The target was a helix-turn-helix domain-containing protein from Actinomycetes: MSTQVAEMWIPTTETFAARLALIRWRMGWNMKEAALACGFPQQVWRGWELHNRSPRHFAEIAQQISERTGVDDYWIMTGKQNAPRPDGPEGIHDGVRPKGFEPPTF

The starting binder was this nanobody, numbered sequentially rather than by an antibody scheme: QVQLQESGGGLVEAGGSLRLSCLGSGLTFSKISFGWFRQAPGKEREFVASISSNGGSTNYADSVKGRFTISRDNAKNTVYLQMSSLKPEDTAVYYCAGLPSIYSQVWGQGTQVTVSS

In silico complex, binder last:
Amino acid sequence: MSTQVAEMWIPTTETFAARLALIRWRMGWNMKEAALACGFPQQVWRGWELHNRSPRHFAEIAQQISERTGVDDYWIMTGKQNAPRPDGPEGIHDGVRPKGFEPPTF
Amino acid sequence: QVQLQESGGGLVEAGGSLRLSCLGSGLTFSKISFGWFRQAPGKEREFVASISSNGGSTNYADSVKGRFTISRDNAKNTVYLQMSSLKPEDTAVYYCAGLPSIYSQVWGQGTQVTVSS
């Protein structure tokens, strides 16, 4: 029995296909518009959403979608919100806080 | 603080029309994309229609194209679903949903639409 997921839209974050559908909803795009805006062929995009195909170069593809949509690429890949940057102002810890910056207290 | 409330559901004969409303509160309505979804008994929830924050872009499920129209009135904080040429297959609970950010969704409690033959 073939899977009937064509044109189905699932508002979850559990799969890459579902996250692409959420991006399209946020941006107001159909699949053709989304593929064009993100720089992919329409049939490739449809494969991701409708047939649950996995991208071969997932990190690069997620980064490209992120650049075109403003959506975080970690979320695109995993469905989870991004972690704080580990190497930000916290890497300067000599007991004196830099001007104009308030790193977390250690 | 964002809340959505659907209304306008009911019993209607096949071929008839019905207008659903989705009233939003506690949000900057004009900056949010909205959609309508439906769930029939024993089936998964499915997409019906969506509308962009500026109202300029709409999308429809193939099963409702030409029969349903989504629209919004930002001054009234309301999204509409105009349904016409209704079929028994359209019988479902209809949900309004909004996307205040890509990372979170807000849902209404749903309104029942029943189409009799």

All structures and binding effects here were computed, not measured.

Step 1 paired Ser33Ile in CDR1 with Tyr103Lys in CDR3, and the prediction was that they left the nanobody binding far less tightly. Ser33 had hydrogen-bonded to the backbone of target Trp25 and Arg26. Tyr103 had bonded to the backbone of target Asp72 while resting against Trp75 and Gln81. The variant could not be placed reliably, and neither substitution could be blamed alone.

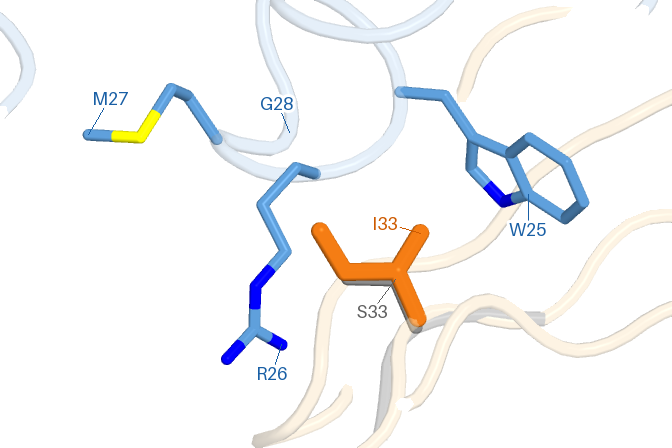
Ser33Ile overlaid on the earlier pose, with the old side chain gray, the new one orange, and target Trp25, Arg26, Met27 and Gly28 blue. Each close-up shows one of several predicted models, with close polar atoms joined by dashes; the text counts only contacts that most of the models share.

With Phe34His in CDR1 at step 2, predicted binding stayed about level, and the starting design remained the running best. The pose shifted, and the backbone hydrogen bond from binder position 34 to target Trp25 disappeared, as did Ser33's bonds. New CDR3 packing against target Leu22, Val71 and Asp72 may have compensated.

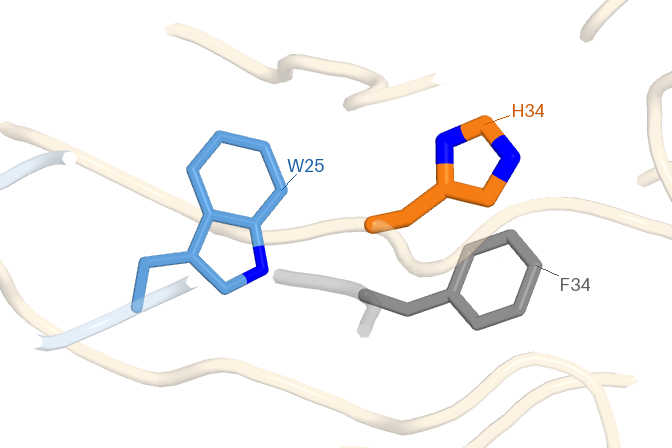
Phe34His shown with target Trp25.

In step 3, the variant carrying Ile102Val and Ser104His in CDR3 formed a tighter modelled complex, and both substitutions were carried forward. The shorter valine kept contact with target Ile23, Arg26, Val71 and Trp75 but gave up Leu22, which binder Gln105 picked up. His104 only grazed target Gln81, where serine had lacked a lasting partner, and binder Tyr103 added packing against target Val71 and Asp72. The loop may have settled more snugly, though the credit belonged to the pair.

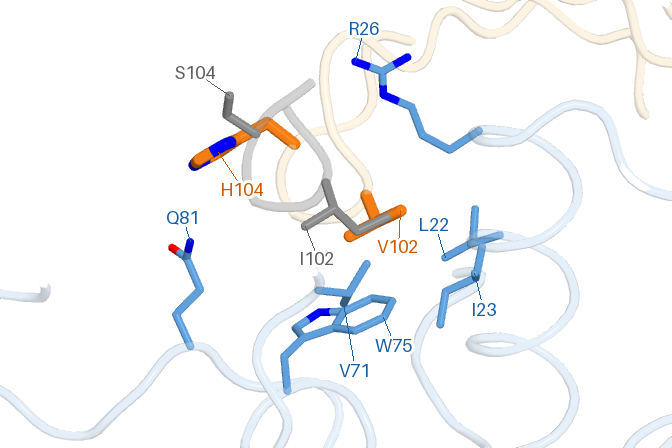
Ile102Val and Ser104His with target Leu22, Ile23, Arg26, Val71, Trp75 and Gln81.

Predicted affinity for Tyr103Gly, step 4, was severely compromised. Glycine removed the ring that had lain against target Val71, Asp72, Trp75 and Gln81, and no trustworthy pose emerged. Lost packing was the likely cause, perhaps compounded by a floppier CDR3.

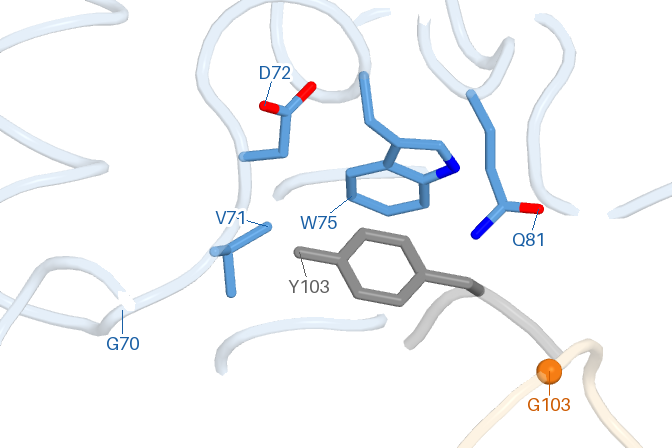
Tyr103Gly overlaid on the earlier pose, with target Val71, Asp72, Trp75 and Gln81.

At step 5, Tyr103His was predicted to leave the binder holding the target far less tightly. Again there was no dependable pose to inspect. Histidine is aromatic but smaller and more polar than tyrosine, which suggested that the patch around target Trp75 needed more nonpolar surface than this ring offered.

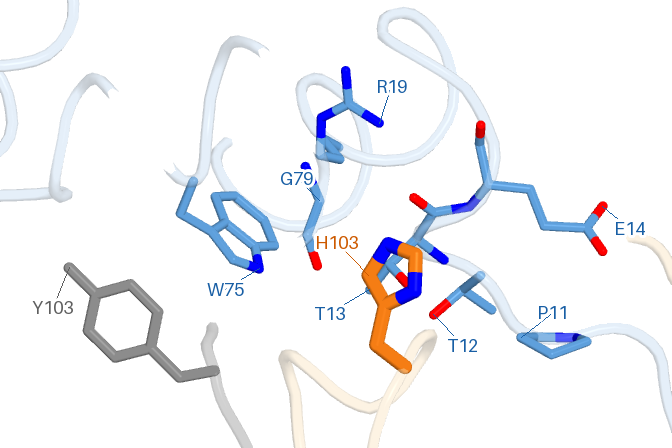
Tyr103His overlaid on the earlier pose, with target residues including Pro11, Arg19, Trp75 and Gly79.

Given Gly35Leu in CDR1 at step 6, computed binding dropped sharply. Gly35 had sat just within reach of target Trp25, and the leucine variant found no convincing placement. A glycine beside a large ring can be useful for the room it leaves, and leucine probably crowded that space.

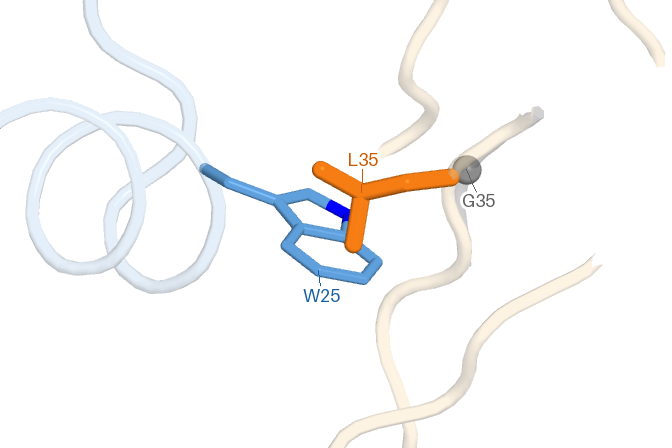
Gly35Leu overlaid on the earlier pose beside target Trp25.

The complex with the Ser50Asp variant, step 7, was predicted to be much weaker than that of the running best. This CDR2 serine had lightly brushed target Trp25, and with aspartate the binding geometry became uncertain. A plausible reason was the cost of burying a negative charge beside a largely nonpolar ring.

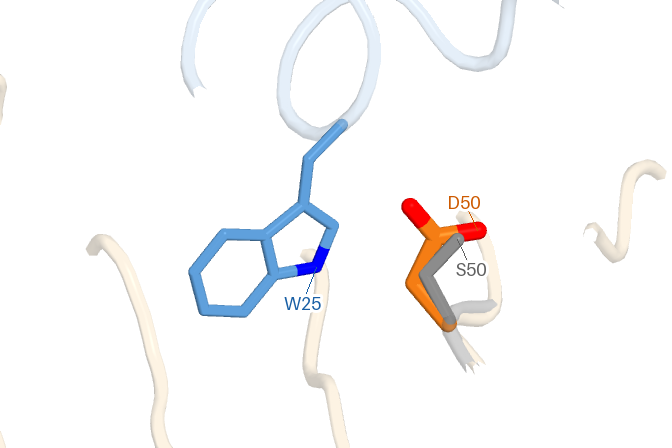
Ser50Asp overlaid on the earlier pose with target Trp25.

For Asn59Thr in CDR2, step 8, expected affinity was reduced. Asparagine had skimmed target Trp29 and Asn30, whereas threonine made no persistent contact. The pose moved, so that binder Phe37 gained packing on target Trp9 while binder Arg45 lost target Ile10. These small exchanges did not clearly explain the decline.

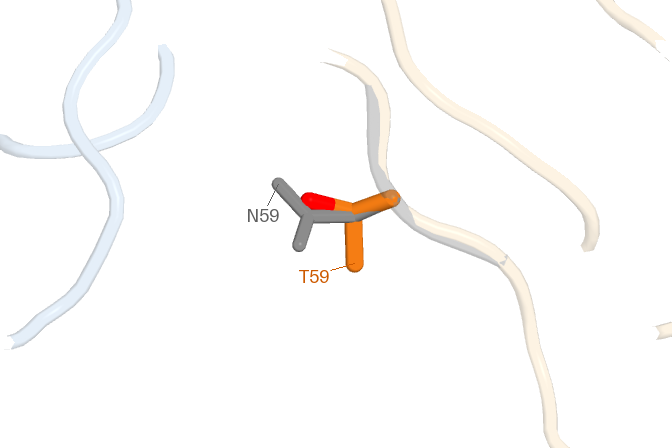
Asn59Thr with the old binder overlaid on the new pose and no target residue near enough to draw.

Step 9, Phe34Ile, probably left the binder attached less tightly, going by the prediction. The backbone hydrogen bond to target Trp25 was lost as the pose shifted, but histidine had lost it too without a net penalty. The difference may have lain elsewhere: here binder Arg45 and Gln105 came away from target Ile10 and Leu22, respectively, while binder Phe47 gained target Trp9.

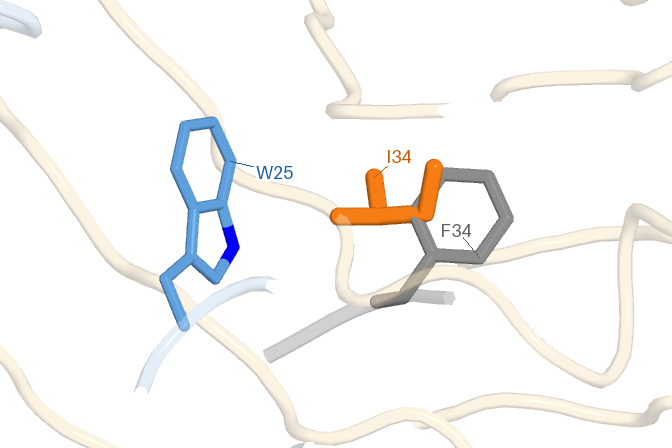
Phe34Ile shown with target Trp25.

With Val102Tyr at step 10, predicted binding fell steeply, leaving the step 3 design as the running best. Valine had nestled among target Ile23, Arg26, Val71 and Trp75, and the tyrosine variant had no reliable pose. Since both isoleucine and valine had fitted, the site probably could not take a long ring with a polar tip.

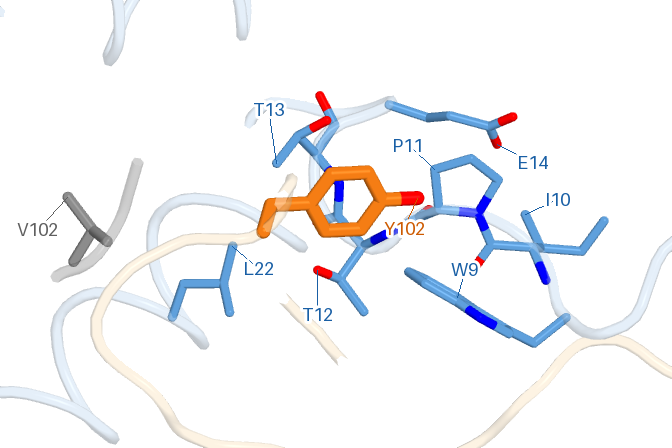
Val102Tyr overlaid on the earlier pose, with target Trp9 through Glu14 and Leu22.

In step 11, the Gln105Ile variant bound more tightly in the model and became the running best. This CDR3 glutamine had packed only against target Leu22, while isoleucine covered Pro11 and Thr12 as well. The pose also adjusted, bringing binder framework residues Phe37 and Phe47 onto target Trp9. A hydrophobic side chain apparently suited this mostly nonpolar surface better than an amide did.

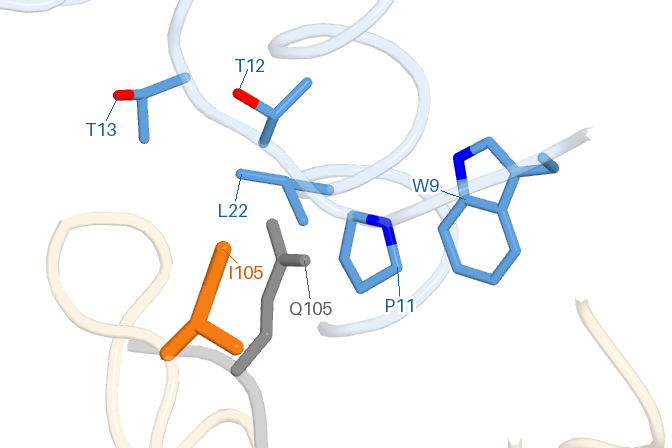
Gln105Ile with target Trp9, Pro11, Thr12, Thr13 and Leu22.

Step 12 combined Ser33His and Gly35Asn in CDR1 with Pro100Phe in CDR3, and predicted affinity was badly compromised. Ser33 had hydrogen-bonded to the backbone of target Trp25, while Gly35 and Pro100 had made glancing contact with target Trp25 and Arg26, respectively. No credible pose remained. All three substitutions added bulk near the same target residues, so crowding was plausible, but none could be singled out.

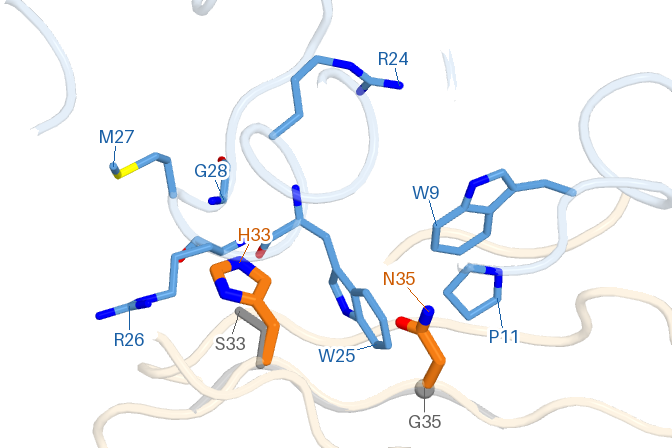
Ser33His and Gly35Asn overlaid on the earlier pose, with target Trp9, Pro11 and Arg24 through Gly28.

Asn54Leu in CDR2, step 13, was expected to leave binding about as tight as before, and it was not kept. Leucine reached target Met27, where asparagine had held no consistent contact. The pairing made chemical sense, but that added hydrophobic contact was evidently not enough to matter.

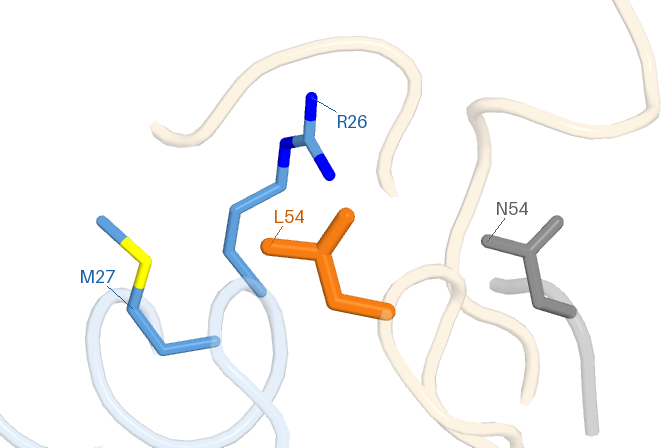
Asn54Leu with target Arg26 and Met27, the old binder overlaid on the new pose.

Given Ser53Gly in CDR2 at step 14, modelled binding rose, and the substitution joined the running best. Serine had had no stable partner, and glycine came only into faint contact with target Arg26, while binder Phe47 gained packing against target Glu7. The contacts explained little, though losing the side chain may have let the loop bend or approach more easily.

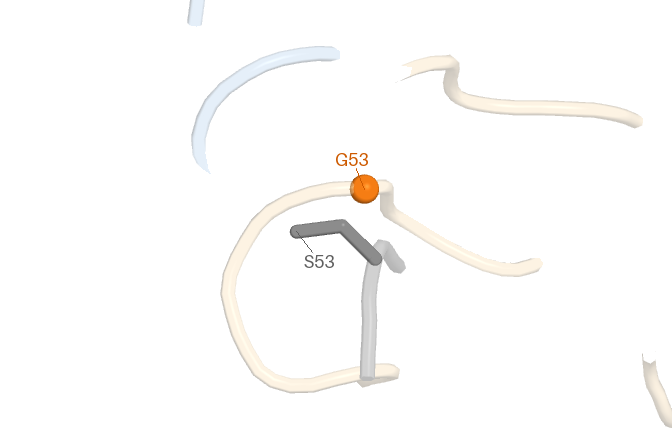
Ser53Gly, with no target residue close enough to be drawn.

The Tyr103Leu variant of step 15 made a looser predicted complex than the running best. Leucine held on to target Trp75 and Gln81 and added Asp94, but lost the packing on Val71 and Asp72 and the hydrogen bond to the Asp72 backbone. The penalty was milder than those of glycine or histidine, albeit in a different background, suggesting that hydrophobic bulk did part of tyrosine's job.

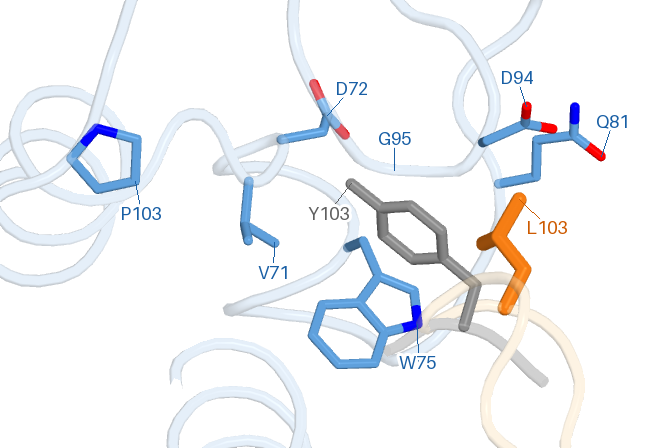
Tyr103Leu with target residues including Val71, Asp72, Trp75, Gln81 and Asp94.

For Ile105Pro, step 16, computed affinity was essentially unaltered, so isoleucine stayed. Proline retained target Pro11 and Leu22 but not Thr12, and binder Val102 gained contact with Leu22. This fitted the idea that nonpolar coverage of Pro11 and Leu22 mattered more than the exact side chain.

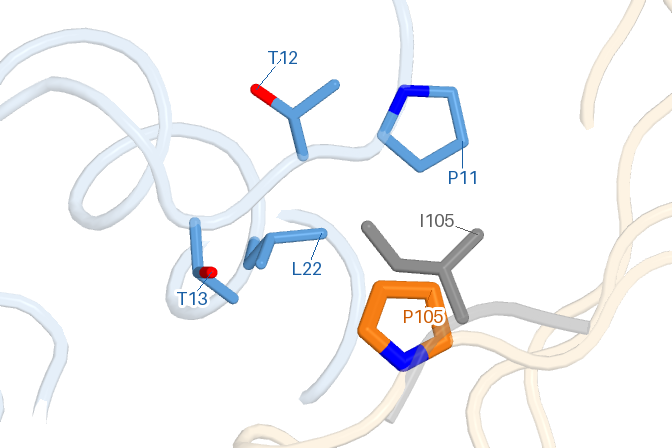
Ile105Pro with target Pro11, Thr12, Thr13 and Leu22.

Step 17 brought Ser33Ala in CDR1 together with Ile51Leu and Asn54Phe in CDR2, which were predicted to leave the binder gripping more tightly and were all kept. Ala33 still lay against target Trp25, though without serine's hydrogen bond. Leu51 bonded to Trp25 through its own backbone, where isoleucine had made only marginal contact. Asn54 had by then been resting on target Met27; phenylalanine kept that contact, added Arg26, and formed a backbone-to-backbone hydrogen bond with it. Binder Gly53 also gained such bonds with target Trp25 and Arg26. Closer main-chain pairing by CDR2 probably drove the gain, but no single substitution was isolated.

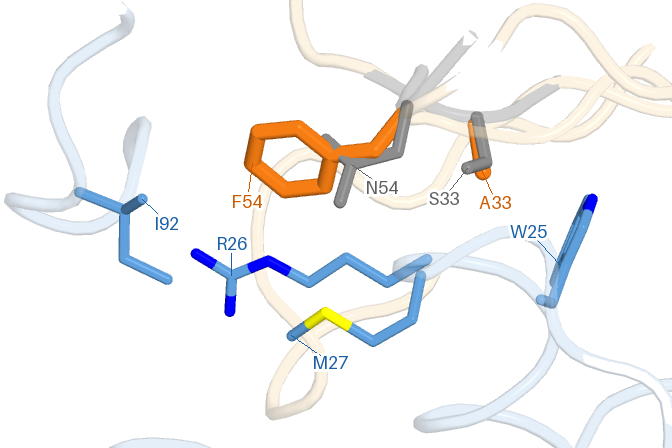
Asn54Phe and Ser33Ala with target Trp25, Arg26, Met27 and Ile92, the old binder overlaid on the new pose.

That design was the overall best, with far better predicted binding than the start. It carried Ser33Ala, Ile51Leu, Ser53Gly, Asn54Phe, Ile102Val, Ser104His and Gln105Ile: QVQLQESGGGLVEAGGSLRLSCLGSGLTFSKIAFGWFRQAPGKEREFVASLSGFGGSTNYADSVKGRFTISRDNAKNTVYLQMSSLKPEDTAVYYCAGLPSVYHIVWGQGTQVTVSS

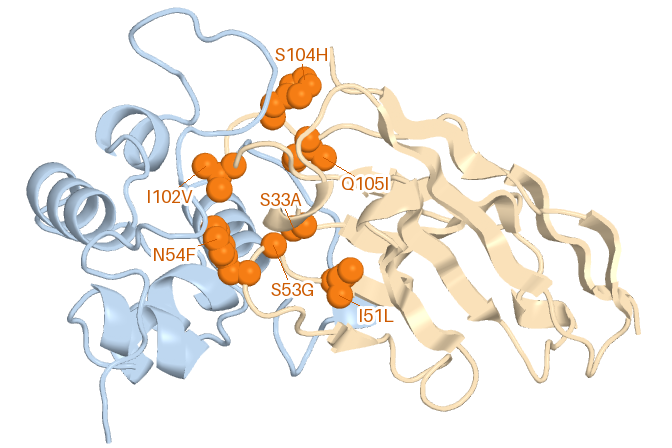
The whole final complex, with the target pale blue, the binder pale orange and the side chains that differ from the start as orange spheres.

Taken together, the predictions favored a binder that fitted closely around target Trp25 and Arg26. That meant small, uncharged residues at binder positions 33, 35 and 50, glycine at 53, and Leu99 packed alongside. Backbone hydrogen bonds came from Phe34, Leu51, Gly53 and Phe54, although Ala33, Leu51 and Phe54 were supported only as a set.

In CDR3, the predictions favored a compact aliphatic side chain at 102 against target Ile23, Val71 and Trp75, tyrosine at 103 to cover target Trp75 and bond to the Asp72 backbone, and a nonpolar residue such as isoleucine or proline at 105 against target Pro11 and Leu22. Binder framework residues Phe37, Arg45, Phe47 and Trp107 extended the interface along the target stretch from Ala6 to Pro11, but were never varied. The things to avoid were bulk at 35, a negative charge at 50, a large ring at 102, isoleucine at 34, threonine at 59, and any of the tested replacements for Tyr103.